# Editing a nanobody against a Nocardia oxidoreductase

The target is a nitroreductase family deazaflavin-dependent oxidoreductase from Nocardia.

Target sequence: MRAYRWSKGRVGGRLVGCPDARILLLDHVGAKSGVRRTSPLVYIEDGDMVAVAASKAGQPNHPAWFHNLTARPDTTIQLGPETRPVRARVASDAERERLWPKLVAVFPDFEFYQQQAGDRTIPVVILDRR

Starting nanobody, numbered sequentially along the chain: QVQLVESGGGLVQAGGSLRLSCAASGRTSGIAAMGWFRQAPGKEREFVAAINLVSGSTYYADSVKGRFTISRDNAKNTVYLQMNSLKPEDTAVYYCAATDEDFFAVTIEDYPDYWGQGTQVTVSS

All structures and outcomes here are predictions from a structural model, unverified by measurement.

1. Is there reason to worry that N52L harms binding? Yes, binding is predicted to worsen relative to the template, the best design so far. In the binder's CDR2 loop, Asn52 hydrogen-bonds to target Asp109 and Tyr113. Leucine's side chain can make neither bond, which may be why the mutant cannot be placed reliably on the target.

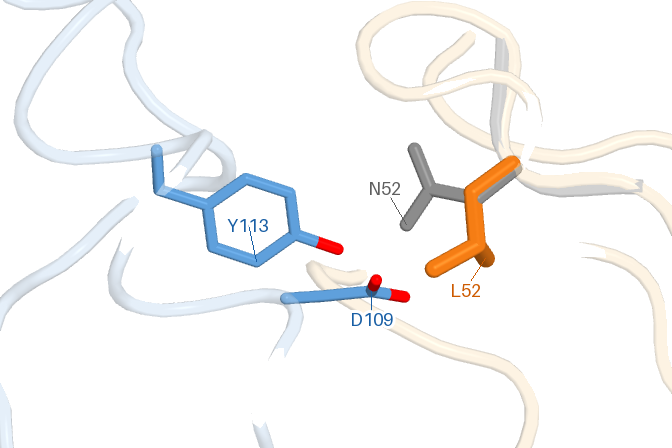
N52L overlaid on the template's pose, with the old side chain gray, the new one orange, and target Asp109 and Tyr113 blue. In every panel, a dashed line is a polar contact in that particular model; the discussion ignores those that don't recur across predictions.

2. With A105P and Y111F, is binding tightened or loosened? Tightened, by the look of the model, and both edits enter the template. Neither CDR3 position touches the target consistently before or after, so contacts do not explain the gain. Proline may stiffen the loop, but its effect cannot be separated from removing the tyrosine hydroxyl.

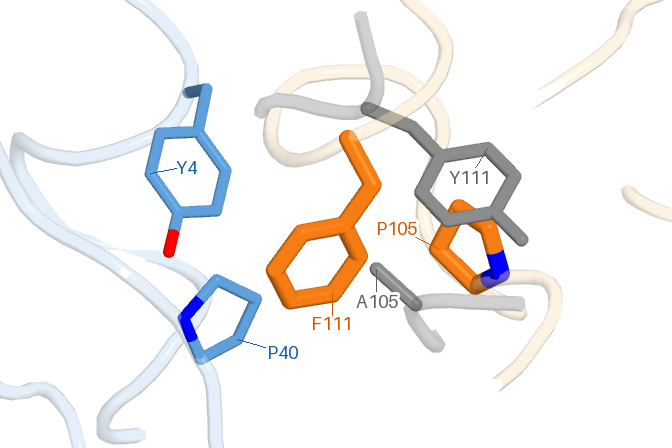
A105P and Y111F, with target Tyr4 and Pro40.

3. Is it correct to say that the E101L mutant outperforms the template? It is, in the prediction, and the edit is kept. Glu101 in CDR3 only grazes target Pro40 and Ala57, whereas Leu101 rests against Pro40. A hydrocarbon side chain probably suits that nonpolar ring better than a carboxylate does.

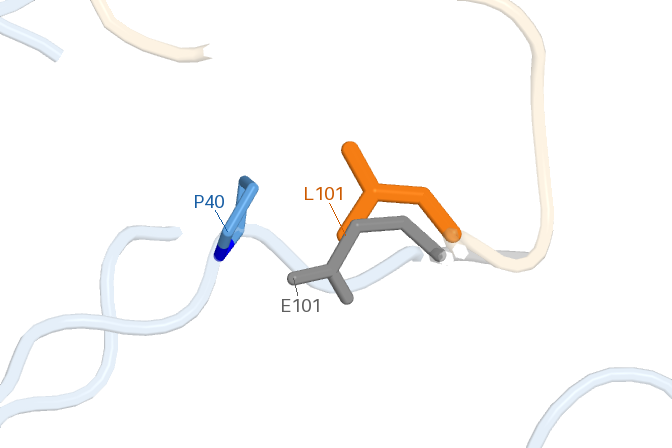
E101L, with target Pro40.

4. Should G30S with P105A count as a gain-of-binding mutant? No, it loses predicted binding and is dropped. Position 30 in CDR1 merely brushes target Gln59 as either residue, and Ala105 only skims target Arg14 and Val16. These contacts explain little. The loss fits a loop-shaping role for binder Pro105, though replacing the flexible Gly30 could also matter.

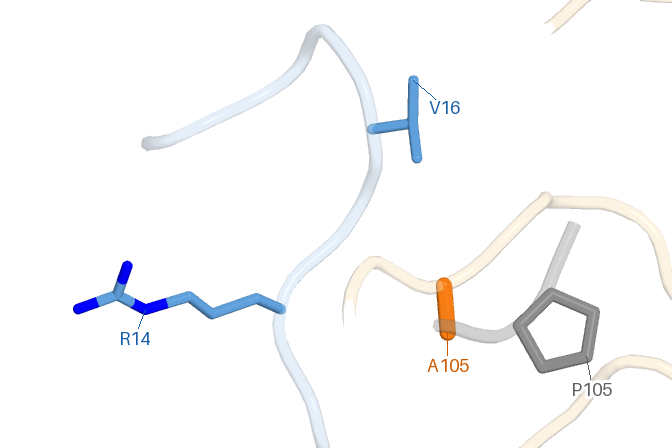
P105A, with target Arg14 and Val16.

5. Should we be concerned that D110Q might spoil binding? No, it seems to leave modelled binding alone, and the template stays. Binder Asp110 hydrogen-bonds to the backbone of target Met1, while Gln110 instead lies against target Gly12 and bonds to its backbone. Binder Thr107 also loses contact with target Val11. The exchanges appear to balance.

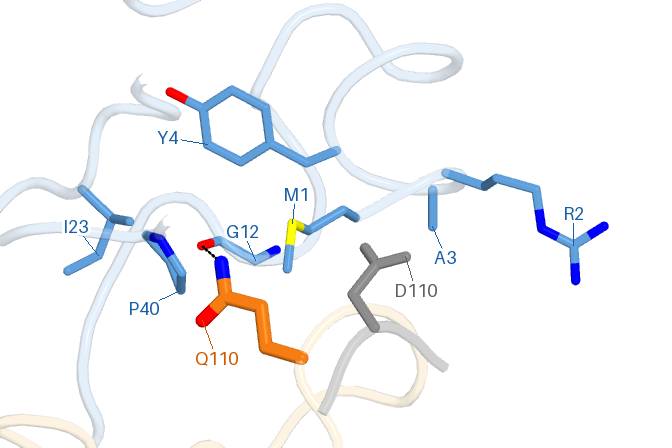
D110Q, with target residues including Met1 and Gly12.

6. Does F103I tighten or loosen binding? It is predicted to loosen it greatly. Phe103 in CDR3 nestles among target Leu15, Ile23, Pro40, Leu41, Val42 and Phe107. Isoleucine reaches only Leu15 and Phe107, suggesting that it underfills this hydrophobic pocket. Binder Ser29 also loses its backbone hydrogen bond to target Gln59, and binder Thr107 its contact with target Val11.

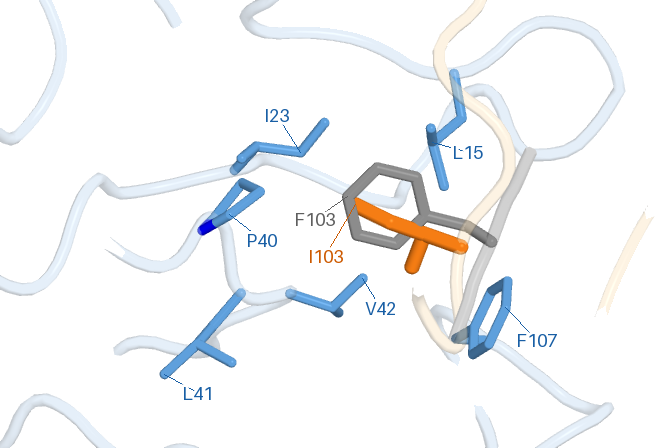
F103I, with target Leu15, Ile23, Pro40, Leu41, Val42 and Phe107.

7. Does a mutant combining G30R, D102Y and F103Y outperform the template? No, it is computed to fall far short, with no dependable binding position. Binder Asp102 ordinarily hydrogen-bonds to target Ser55 and the Ala57 backbone, and through its own backbone to target Tyr113. A bulky tyrosine could disrupt this network, while binder Tyr103 would bring a hydroxyl into the hydrophobic pocket. Arg30 adds bulk and charge to CDR1, so no single edit can be blamed.

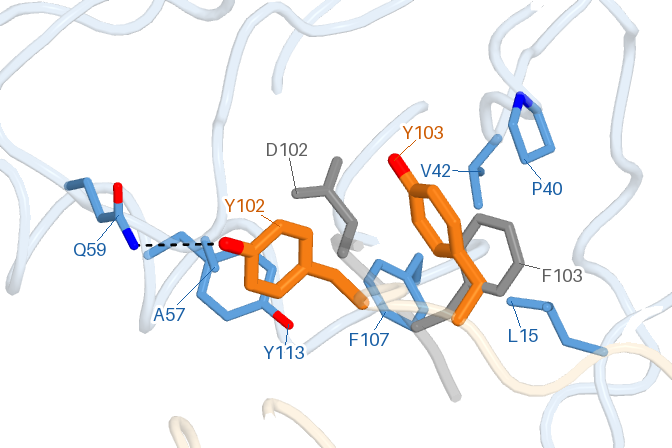
D102Y and F103Y, with target residues including Leu15, Ala57, Phe107 and Tyr113.

8. Do N52E and V54F together give a gain of binding? No, the predicted loss is large, and the model cannot settle on a placement. Binder Glu52 would put a negative charge beside target Asp109. Binder Val54 fits against target Phe112, Tyr113 and Gln116, where phenylalanine may be too big. Repulsion, crowding or both could be responsible.

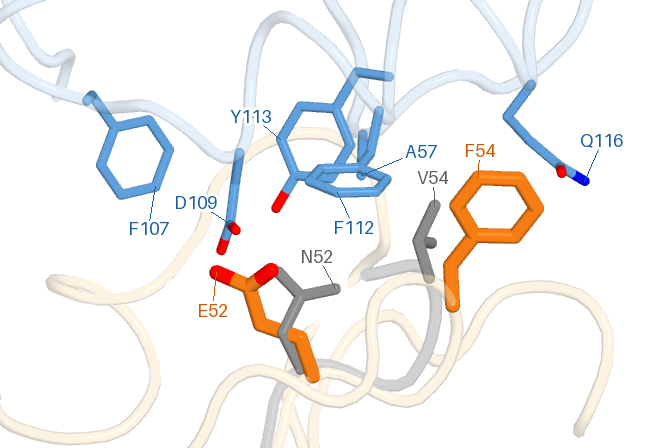
N52E and V54F overlaid on the template's pose, with target residues including Asp109, Phe112, Tyr113 and Gln116.

9. Is there cause to fear that L101G damages binding? Yes, binding is expected to weaken, so Leu101 stays. Glycine gives up the contact with target Pro40, and the nanobody shifts. Binder Asn52, Thr107 and Ile108 gain contacts, but hydrogen bonds to target Ser55 and Gln59 disappear, as does binder Tyr59's contact with target Val16. Leucine may help hold CDR3 in place.

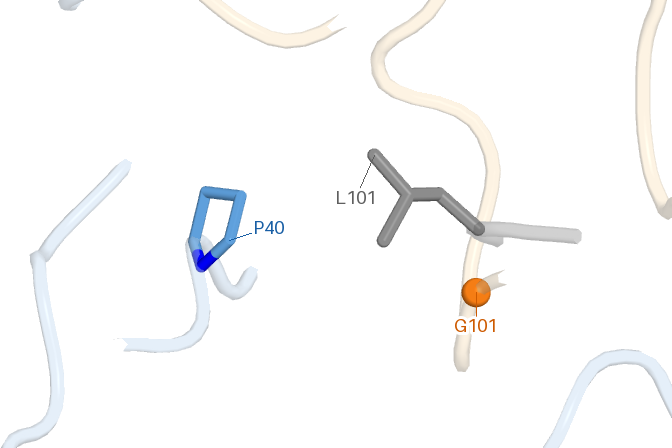
L101G, with target Pro40.

10. With F103N, is binding tighter or looser? Far looser, according to the model, which finds no trustworthy bound arrangement. Asparagine is small and polar, and presumably a poor substitute for an aromatic ring in the target's pocket around Leu15, Val42 and Phe107. The template retains Phe103.

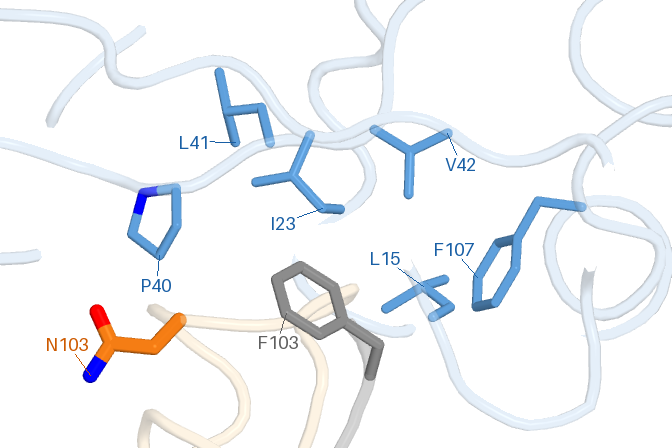
F103N overlaid on the template's pose, with target Leu15, Ile23, Pro40, Leu41, Val42 and Phe107.

11. Is it fair to say that Y59T outperforms the template? No, predicted performance is on par, and the edit is not kept. Tyr59 in CDR2 lies against target Val16 and Gly17 and hydrogen-bonds to target Asp109. Threonine keeps only the Val16 contact. The bond seems dispensable, perhaps because other CDR2 residues engage the same carboxylate.

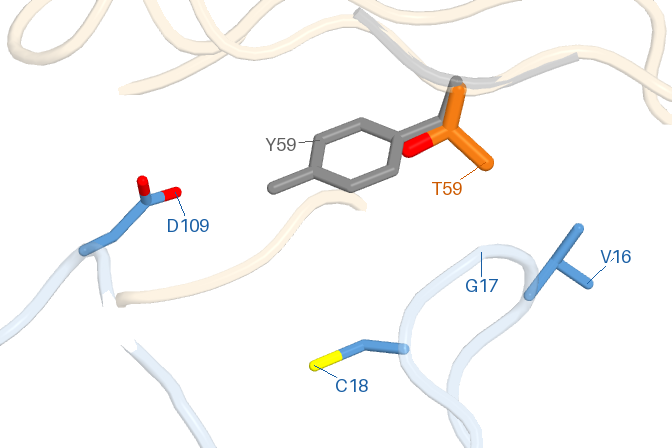
Y59T, with target Val16, Gly17, Cys18 and Asp109.

12. Should D100E, T107W and I108L together be considered a gain-of-binding mutant? Yes, it gains predicted binding and becomes the template. Binder Trp107 covers target Val11 and Gly12, where threonine meets only Val11. Binder positions 100 and 108 previously lack steady contacts; now Leu108 leans on target Pro40 and Glu100 grazes target Ala57. Broader packing may explain the gain, though no edit is tested alone.

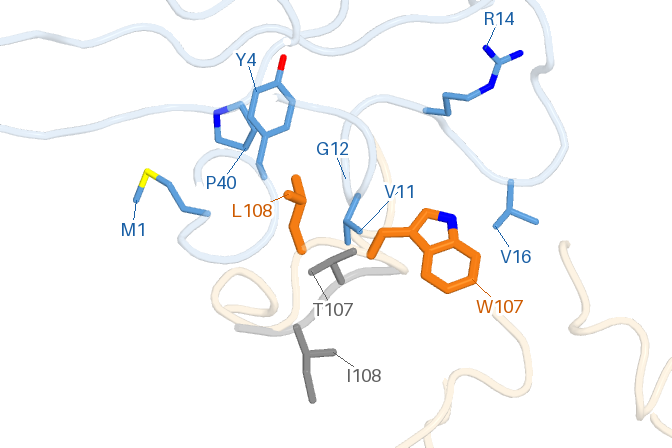
T107W and I108L, with target residues including Val11, Gly12 and Pro40.

13. Should we worry that E109D might wreck binding? No, it is predicted to enhance it, and the edit is carried forward. Binder Glu109 has no lasting contact, but aspartate sits against target Met1, Arg2 and Ala3 and hydrogen-bonds to their backbone. Its carboxylate probably suits the exposed NH groups at the start of this helix. Meanwhile, binder Trp107 shifts its packing from target Val11 and Gly12 to Arg14, Leu15 and Val16, and binder Phe103 loses target Leu41.

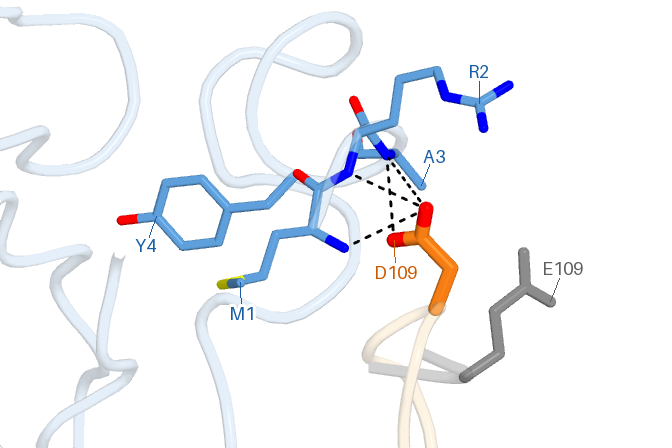
E109D, with target Met1, Arg2, Ala3 and Tyr4.

14. Is binding tightened or loosened by F103V? Greatly loosened, the model suggests. Like isoleucine, valine touches only target Leu15 and Phe107, giving up Ile23, Pro40 and Val42. Binder Trp107 also loses target Arg14, and binder Leu108 loses target Pro40. The phenylalanine ring may therefore support its neighbours as well as fill the pocket.

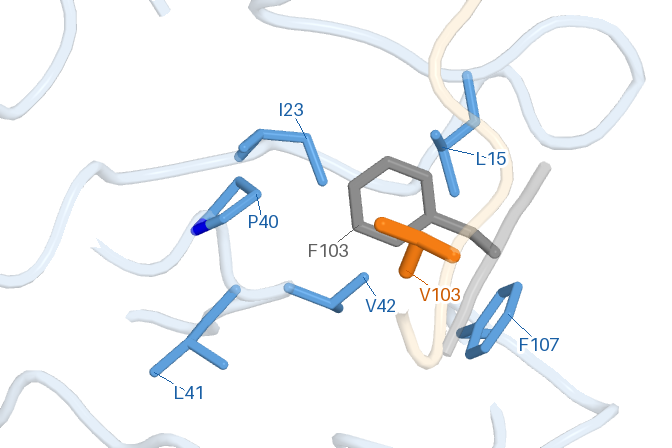
F103V, with target Leu15, Ile23, Pro40, Leu41, Val42 and Phe107.

15. Can the mutant with W107N, L108I and D109E be said to outperform the template? No, its computed binding is about level, and the template stands. Binder Asn107 trades tryptophan's packing for contact with target Val11, and its backbone bonds to target Tyr4 instead of Gly12. Binder Ile108 keeps target Pro40 but loses Tyr4 and Gly12. Contacts with target Met1 also go, while binder Glu109 bonds to the backbone of target Tyr4, Arg5 and Trp6. This alternative grip may offset the losses.

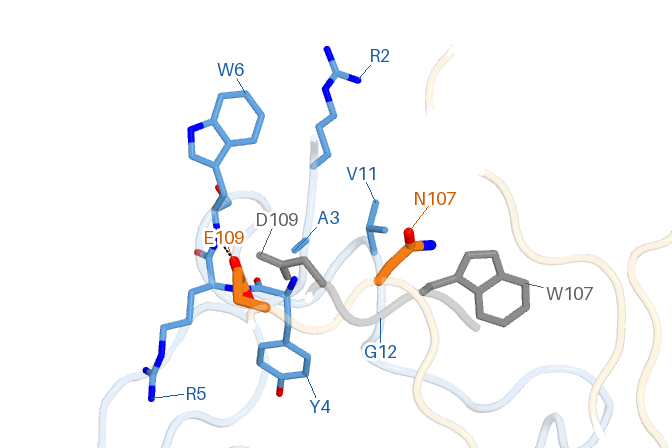
W107N and D109E, with target residues including Tyr4, Arg5, Trp6, Val11 and Gly12.

The best design overall is mutant 13, which carries D100E, E101L, A105P, T107W, I108L, E109D and Y111F. It is predicted to bind far better than the starting nanobody, with a confidently modelled interface.

Final sequence: QVQLVESGGGLVQAGGSLRLSCAASGRTSGIAAMGWFRQAPGKEREFVAAINLVSGSTYYADSVKGRFTISRDNAKNTVYLQMNSLKPEDTAVYYCAATELDFFPVWLDDFPDYWGQGTQVTVSS

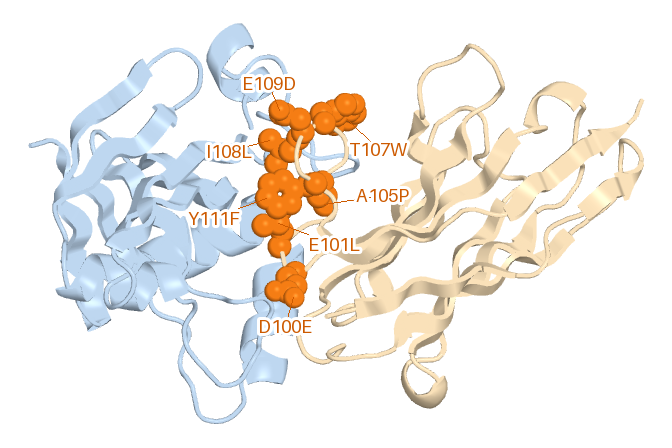
The whole final complex, with the target pale blue, the binder pale orange, and side chains that differ from the start as orange spheres.

Against this target, the predictions most clearly favor phenylalanine at binder position 103, filling the target's pocket of Leu15, Ile23, Pro40, Val42 and Phe107. Nearby, they favor binder Leu101 against target Pro40. They also support keeping short polar side chains: binder Asn52, Ser55 and Ser57 around target Asp109, and binder Asp102 beside target Ser55 and Ala57. The two serines are untested, however, and Asp102 is changed only alongside other edits.

Further along CDR3, the predictions favor an acidic residue at 109 that reaches the target's N-terminal backbone. Binder Pro105 with Phe111, and Glu100 with Trp107 and Leu108, are favored as groups, although positions 107 to 109 allow another arrangement. Binder positions 59 and 110 tolerate the substitutions tried. The predictions argue against smaller or polar side chains at 103, glycine at 101 and leucine at 52. With less certainty, they also disfavor negative charge at 52 and bulky aromatics at 54 or 102.